Q: How does an antibody grip a surface where charged side chains, which cost energy to pull out of water, lie among nonpolar patches? The target is dihydroneopterin aldolase from Oceanospirillales.

Target: MTPGHDSRDRIVIRNLQVPTLIGVYDFEREALQTLRMDLTLYTDIRAAGRSDDLADTLNYAAIAEAVVAFGAEARYELLEAFAEALCAELLVRFTADRLDMVLYKDGCIPGARGAELHLTRHRGGQADDRTEN

Starting antibody Fv: VH: DVQLQESGPSLVKPSQTLSLTCSVTGDSVSFGYWSWIRKFPGNRLEYMGYVSYDGSTYYNPSLKSRISITRDTSKNQYYLDLNSVTTEDTATYYCANGSLQYWGQGTLVTVSA VL: DIVLTQSPATLSVTPGNSVSLSCRASQSIDNFLHWYQQKSHESPRLLIKYSSTLESGIPSRFRGRGRGTRFRLSINSVETEDFGMYFCQQWLLKSRTFGGGTKLEIK

Co-folded model of the target and the binder:
Amino acid sequence: MTPGHDSRDRIVIRNLQVPTLIGVYDFEREALQTLRMDLTLYTDIRAAGRSDDLADTLNYAAIAEAVVAFGAEARYELLEAFAEALCAELLVRFTADRLDMVLYKDGCIPGARGAELHLTRHRGGQADDRTEN
Amino acid sequence: DVQLQESGPSLVKPSQTLSLTCSVTGDSVSFGYWSWIRKFPGNRLEYMGYVSYDGSTYYNPSLKSRISITRDTSKNQYYLDLNSVTTEDTATYYCANGSLQYWGQGTLVTVSA
Amino acid sequence: DIVLTQSPATLSVTPGNSVSLSCRASQSIDNFLHWYQQKSHESPRLLIKYSSTLESGIPSRFRGRGRGTRFRLSINSVETEDFGMYFCQQWLLKSRTFGGGTKLEIK
Repeated sequence: MTPGHDSRDRIVIRNLQVPTLIGVYDFEREALQTLRMDLTLYTDIRAAGRSDDLADTLNYAAIAEAVVAFGAEARYELLEAFAEALCAELLVRFTADRLDMVLYKDGCIPGARGAELHLTRHRGGQADDRTEN
Repeated sequence: DVQLQESGPSLVKPSQTLSLTCSVTGDSVSFGYWSWIRKFPGNRLEYMGYVSYDGSTYYNPSLKSRISITRDTSKNQYYLDLNSVTTEDTATYYCANGSLQYWGQGTLVTVSA
Repeated sequence: DIVLTQSPATLSVTPGNSVSLSCRASQSIDNFLHWYQQKSHESPRLLIKYSSTLESGIPSRFRGRGRGTRFRLSINSVETEDFGMYFCQQWLLKSRTFGGGTKLEIK
């Protein structure tokens, strides 16, 4: 945790459409499905707010493009596996302290609107000097 | 395992259209992104563009409107057309997947009168 | 458009020694920089993605660092199989560009 960082500062991308191969059934392996996604990336925005410089904040157009490209290349069966892999990728690529993700797979359960997966992951010391364990 | 293989002519005359085919095995061109790259004499690489899973394209602005990248999902192939070639288009042409992890072997195309 | 400048253009080294190759971007690309190796008569091979993530099957003597506009590829204890061309490549949005390359050759 960086001193002076407001833990509530965040950038939110809502309703991002992510075409991907997802699911275990034969019909799911034959065509892309579009997942919907809400992302929340916790990051200190004070430097960018003072400088008005894109280099001092997260580039949410780059994040959105990265997510869509990841989905287009992905071939996961489980929503959980897709989400884990994507979160790990985003936390390596961006300077967010924490990522909240909500994935929506609509229409996958008879009688229900669909399934949702909610997860939170931190850019932990796992990417840094936490290897002294 | 994904494999890509370029095919097409090795010699093209100036002002003609260079047309290449990439055959894909181990994956489907119906999914993901599919790229063309070229390497000039002197070892400079240039990313040319891609065609995506939904048929949308991106082209390097330096190639302007000369380039077309298309696909045929029934043959699991995608194609490069480069119009109005000059000797400056002499290069080794590679096909590759969207993340540029899997590349074809490359095919040398010479543009000469 | 984003320009990647690699230096030096040629680097001569005795096997067993270590080297560092530089790539500079004309504007910030965060960590969206990738490193490729290409040996004579071969296709480019991905070594490192996103500045510092080693691709599966690549020897640990390869290491990438950098963020923003300045990036380096290090090779510890160069082996004879490491000689060839090295390219950096950016993929920030839809734009993709390669650096001019560094030739690593035996001294």

A: It must cover the patches while giving buried charges partners. Every structure and effect here comes from computation, not measurement. HC and LC mark the heavy and light chains, each numbered sequentially; unmarked residues are the target's.

Q: The first mutant combines HC Phe31Leu, HC Tyr53Arg, LC Tyr50Leu and LC Leu92Lys. The old residues respectively touch Leu21, Ala31, Leu32 and Arg75; Pro19, Leu32 and Ala72; Glu89 and Arg93; and, faintly, Ala62. How does recognition respond?

A: Predicted recognition suffers badly, with no reliable placement. Losing three aromatic rings probably strips away packing, though no single change can be blamed.

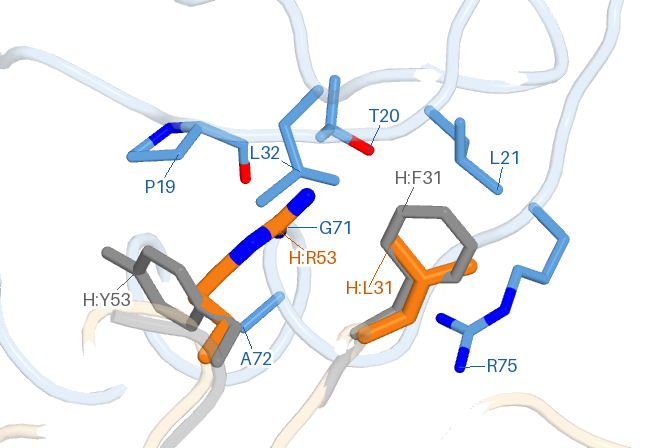
HC Tyr53Arg and Phe31Leu are overlaid on the earlier pose near Pro19, Leu32 and Arg75, with old side chains gray, new ones orange and target residues blue. Only one of the repeated predictions is pictured each time, with dashes for its possible hydrogen bonds; the text follows the consensus of the predictions, so the two can differ.

Q: LC Phe32Glu replaces a CDR-L1 ring lying against Arg93 and Phe94. Stronger binder or weaker?

A: Stronger, as modelled, and the change is kept. The glutamate forms a salt bridge with Arg93, suggesting that charge pairing outweighs the lost Phe94 contact.

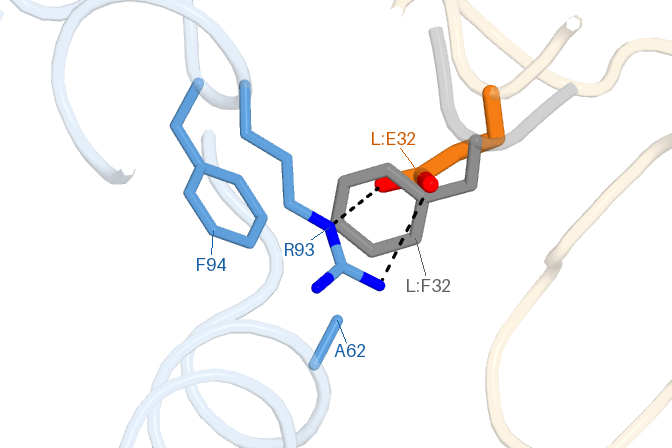
LC Phe32Glu is shown with Arg93 and Phe94.

Q: Next come HC Phe31Asn and Tyr53Phe, where both rings meet Leu32, with LC Glu32Phe at the salt bridge and LC Leu93Gly beside Ala62. Is affinity intact?

A: No, predicted affinity drops steeply, and the pose is uncertain. Undoing the salt bridge probably hurts, as may putting a polar amide against leucines.

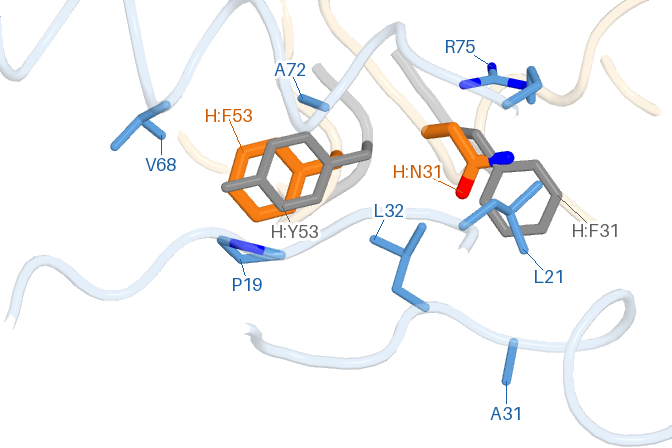
HC Phe31Asn and Tyr53Phe appear with Pro19, Leu21 and Leu32.

Q: Consider LC Asn31Phe and Thr53Val. The asparagine hydrogen-bonds to the backbone of Val92 and Arg93; the threonine grazes Val92. Is this a poorer binder?

A: No, a better one by prediction, and both changes stay. LC Phe31 lies against Arg93 and Arg130, and LC Val53 against Val92. The framework joins in: LC Arg63 pairs with Asp129, while LC Arg65 and Gly66 engage Arg130. A broader interface plausibly explains the pair's gain.

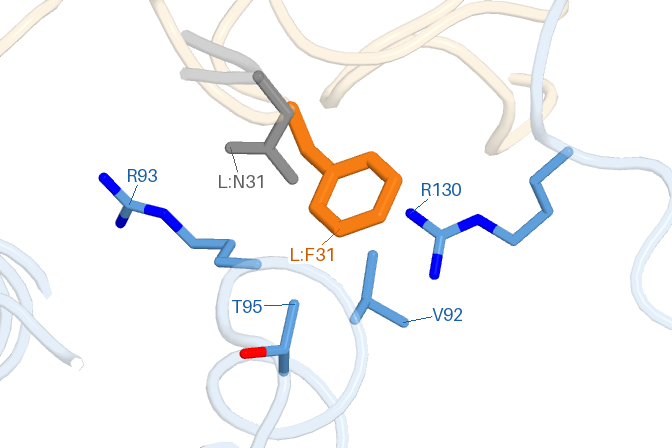
LC Asn31Phe is shown with Val92, Arg93 and Arg130.

Q: HC Tyr33, in CDR-H1, covers Ala69, Ala72 and Glu73, and its backbone bonds to Glu73. Is Tyr33Ser predicted to bind more strongly?

A: No, it appears comparable, and is not adopted. Serine keeps the backbone bond and adds its own hydrogen bond to Glu73, perhaps offsetting the lost packing.

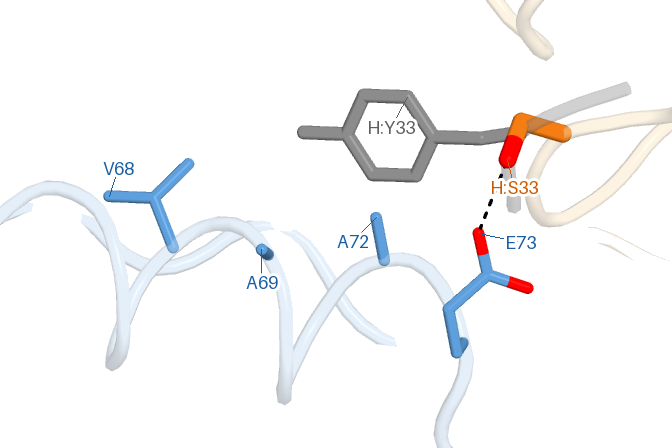
HC Tyr33Ser appears with Ala69, Ala72 and Glu73.

Q: What is expected from HC Phe31Ser, at the Leu21, Ala31 and Leu32 patch, with LC Leu93His, beside Ala62?

A: Binding is likely much impaired. The serine hydrogen-bonds to Arg75 but touches only Leu32 of that patch, and the histidine finds no lasting partner. One polar bond seems poor payment for the lost nonpolar contact.

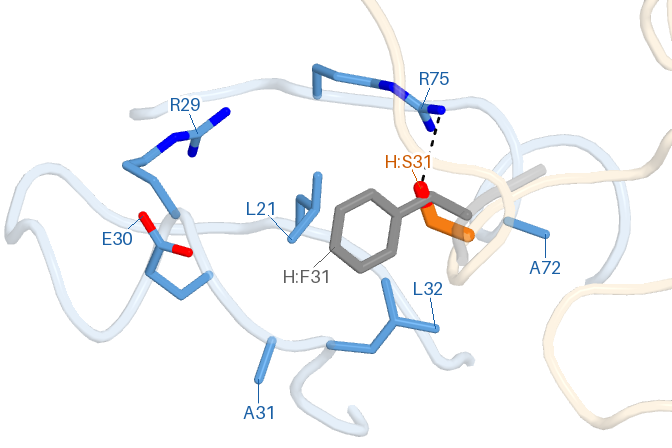
HC Phe31Ser is shown with Leu21, Leu32 and Arg75.

Q: Take HC Phe31Arg, Gly32Trp and Tyr53Ala, plus LC Leu93His. The rings flank Leu32, the glycine bonds backbone to backbone with Ala72, and the leucine meets Ala62. What happens to recognition?

A: It deteriorates sharply in the prediction, with no dependable pose. Both rings are gone, and tryptophan may crowd a close backbone approach.

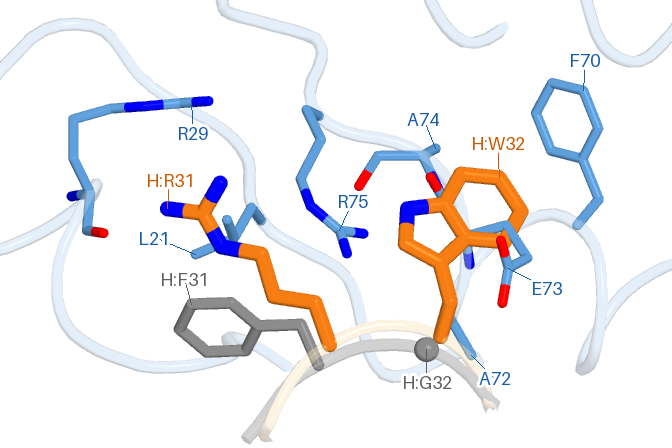
HC Phe31Arg and Gly32Trp are overlaid on the earlier pose near Leu21, Ala72 and Arg75.

Q: Now HC Tyr33Trp, by Glu73, joins LC Phe31Tyr, Ser51Leu and Val53Thr. The phenylalanine touches Arg93 and Arg130, the serine skims Arg130, and the valine meets Val92. Stronger or weaker than the best design so far?

A: Weaker, as computed. HC Trp33 lacks the backbone bond to Glu73, though HC Gly98 and Ser99 now bond there. LC positions 31, 51, 65 and 66 all lose Arg130, and LC Thr53 only brushes Val92. Releasing Arg130 may be the main cost.

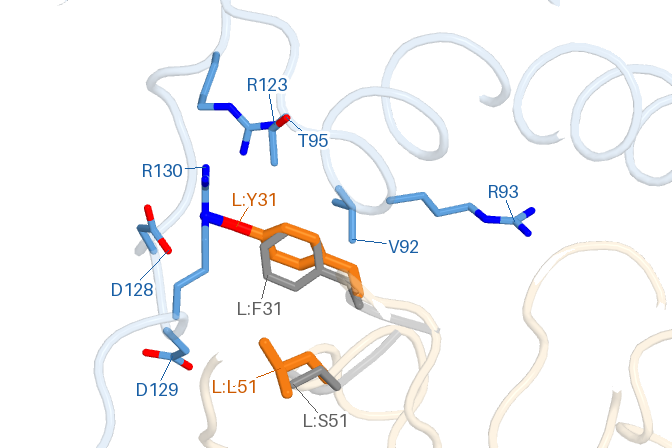
LC Phe31Tyr and Ser51Leu appear with Arg93, Thr95 and Arg130.

Q: HC Asp27 forms a salt bridge with Arg75, and LC Val53 rests on Val92. Does affinity survive HC Asp27Tyr with LC Val53Ile?

A: No, modelled affinity falls heavily, and no clear pose emerges. Removing the charge is the likelier cause, since isoleucine is a mild substitution.

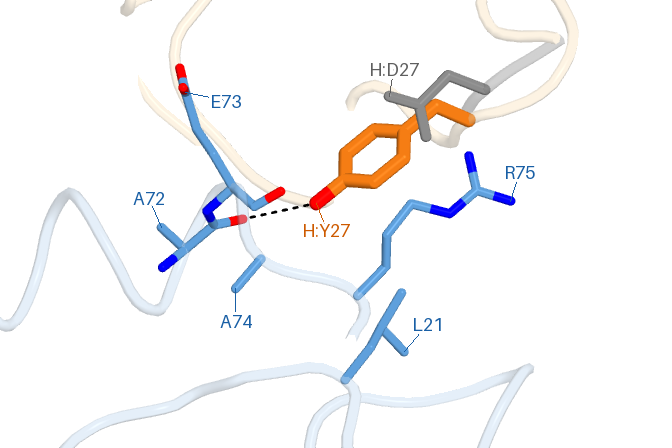
HC Asp27Tyr is shown with Glu73 and Arg75.

Q: HC Tyr33Phe alters the ring over Ala69, Ala72 and Glu73. LC Tyr50Thr removes one that covers Val92 and hydrogen-bonds to Glu89 and Arg93. Is this mutant poorer?

A: Yes, far poorer by prediction. HC Phe33 retains most contacts, whereas LC Thr50 touches only Arg93. That suggests LC position 50 needs a long reach.

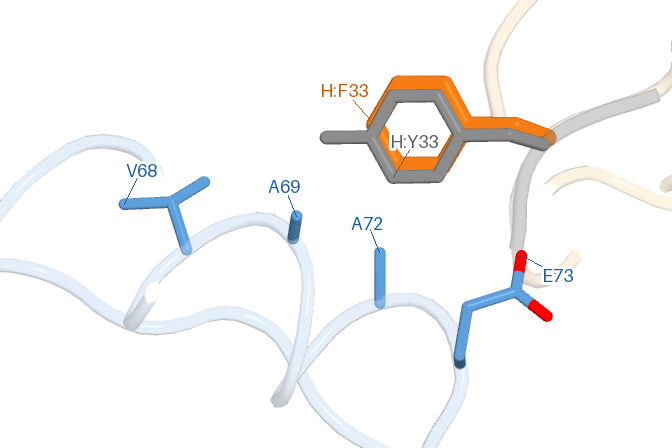
HC Tyr33Phe appears with Ala69, Ala72 and Glu73.

Q: What about HC Gly32Asn with LC Phe31Pro, Glu32Met and Lys94Ala? The old residues respectively bond to Ala72, cover Arg93 and Arg130, pair with Arg93, and graze Glu65. Is stronger binding predicted?

A: No, it appears much weaker, without a trustworthy pose. Arg93 loses both a ring and a countercharge, which could suffice, but the changes cannot be separated.

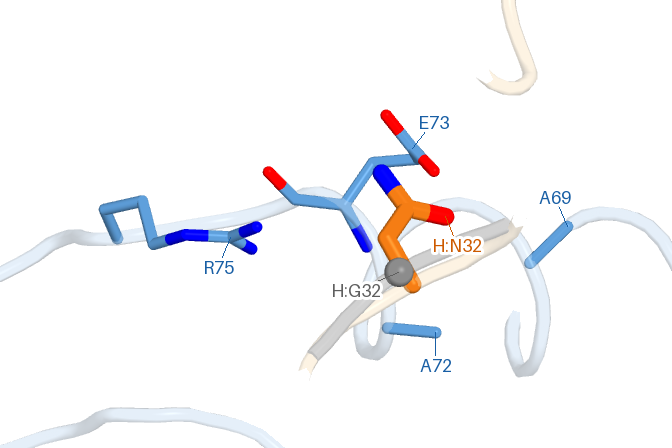
HC Gly32Asn is overlaid on the earlier pose near Ala72 and Glu73.

Q: HC Tyr53, in CDR-H2, spans Pro19, Leu32 and Ala72. What is the expected outcome of Tyr53Leu alone?

A: Binding is likely impaired. Leucine keeps Leu32 and Ala72 but misses Pro19, so nonpolar character seems insufficient without the ring's length.

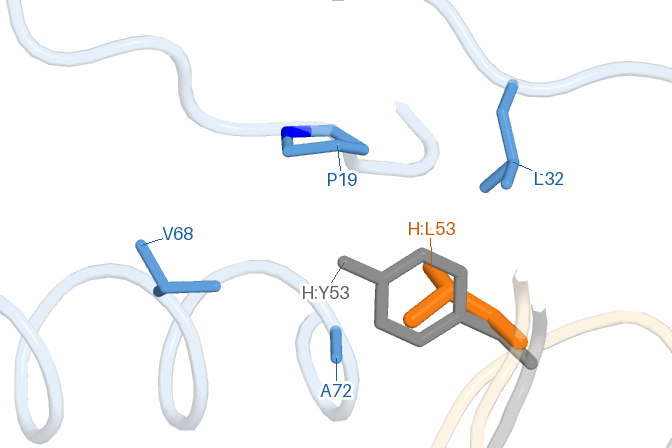
HC Tyr53Leu is shown with Pro19, Leu32 and Ala72.

Q: How does HC Asp27Val, replacing Arg75's salt-bridge partner, affect recognition?

A: Predicted recognition suffers greatly, and the placement becomes unreliable. This change stands alone and echoes the tyrosine result, pointing to a need for negative charge.

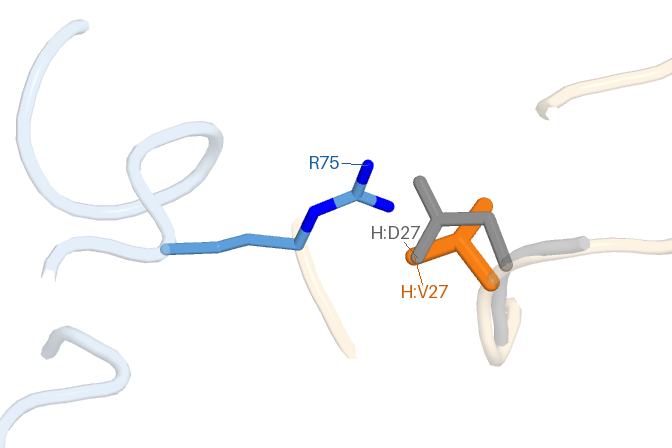
HC Asp27Val appears with Arg75.

Q: HC Tyr33Ser, beside Glu73, returns with LC Asp30Glu, Tyr50Trp and Ser52Trp. The aspartate skims Arg93, the LC tyrosine spans Glu89, Val92 and Arg93, and the LC serine hydrogen-bonds to Arg130. Stronger or weaker?

A: Stronger, as predicted, and all four carry forward. In CDR-L2, LC Trp50 covers the same three residues without the hydrogen bonds, and LC Trp52 lies on Val92 and Arg130. HC Ser33 bonds to Glu73, while LC Glu30 has no stable contact. The broad indole rings are the likeliest contributors, though neither is tested alone.

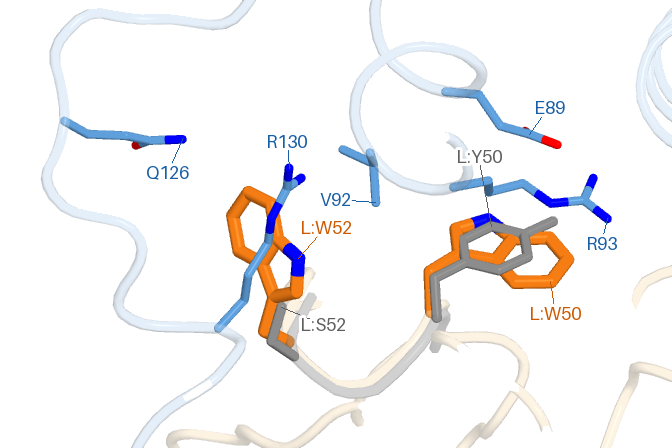
LC Tyr50Trp and Ser52Trp are shown with Glu89, Val92, Arg93 and Arg130.

Q: HC Ser33 holds Glu73 by backbone and side chain, and LC Ser51 brushes Arg130. Do HC Ser33Gly and LC Ser51Ala leave affinity intact?

A: No, computed affinity drops. Glycine keeps only the backbone bond, and alanine makes no lasting contact. Either missing hydroxyl could matter.

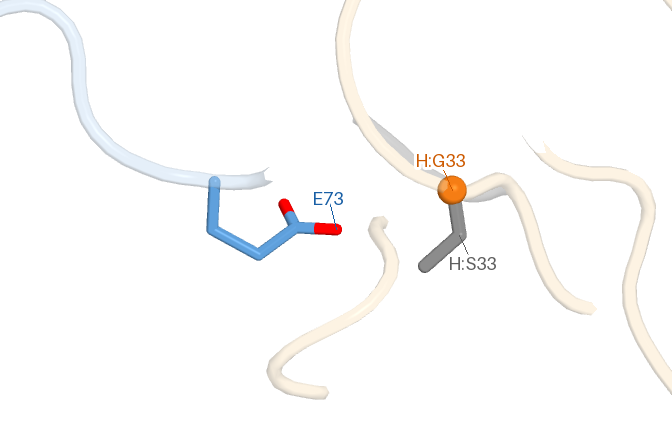
HC Ser33Gly appears with Glu73.

Q: Pair HC Ser33Gly with HC Ser99Gly, where the CDR-H3 serine just reaches Glu73. Is this poorer than the best design so far?

A: Yes, much poorer in the prediction, with no settled pose. Two glycines remove hydroxyls near Glu73 and may loosen both loops.

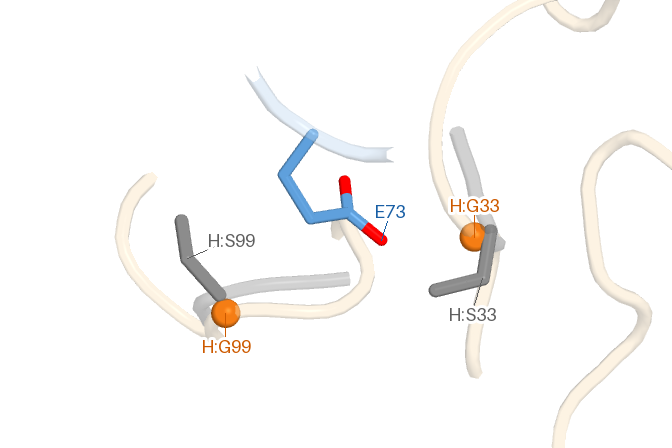
HC Ser33Gly and Ser99Gly are overlaid on the earlier pose near Glu73.

Q: Which design comes out best overall?

A: The one carrying HC Tyr33Ser and LC Asp30Glu, Asn31Phe, Phe32Glu, Tyr50Trp, Ser52Trp and Thr53Val. It is predicted to bind far better than the start, with a confidently modelled interface.

Final design: VH: DVQLQESGPSLVKPSQTLSLTCSVTGDSVSFGSWSWIRKFPGNRLEYMGYVSYDGSTYYNPSLKSRISITRDTSKNQYYLDLNSVTTEDTATYYCANGSLQYWGQGTLVTVSA VL: DIVLTQSPATLSVTPGNSVSLSCRASQSIEFELHWYQQKSHESPRLLIKWSWVLESGIPSRFRGRGRGTRFRLSINSVETEDFGMYFCQQWLLKSRTFGGGTKLEIK

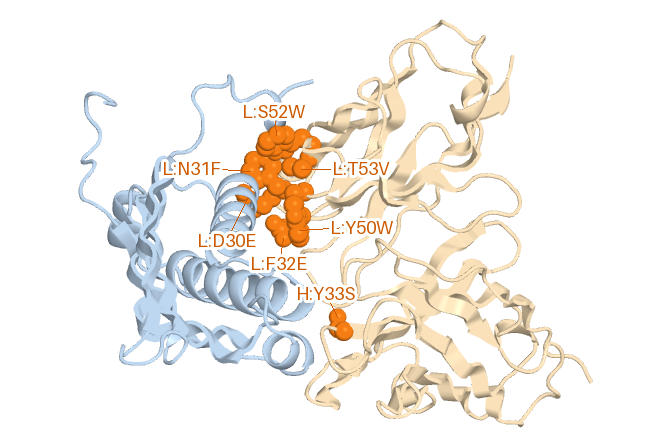
The whole final complex shows the target in pale blue, the binder in pale orange and the changed side chains as orange spheres.

Q: What does this target want from a binder?

A: The predictions favor acids at HC 27 and LC 32, paired with Arg75 and Arg93. They favor HC Phe31 and Tyr53 on the nonpolar patch around Leu32, glycine at HC 32 against Ala72, and serine or tyrosine at HC 33 beside Glu73. On grouped evidence, they also favor large rings at LC 31, 50 and 52, with valine at LC 53, covering Val92, Arg93 and Arg130 while the LC framework engages Arg130 to Glu132. They disfavor neutralizing either acid, shrinking the rings at HC 31, HC 53 or LC 50, and replacing the serines near Glu73 with glycine.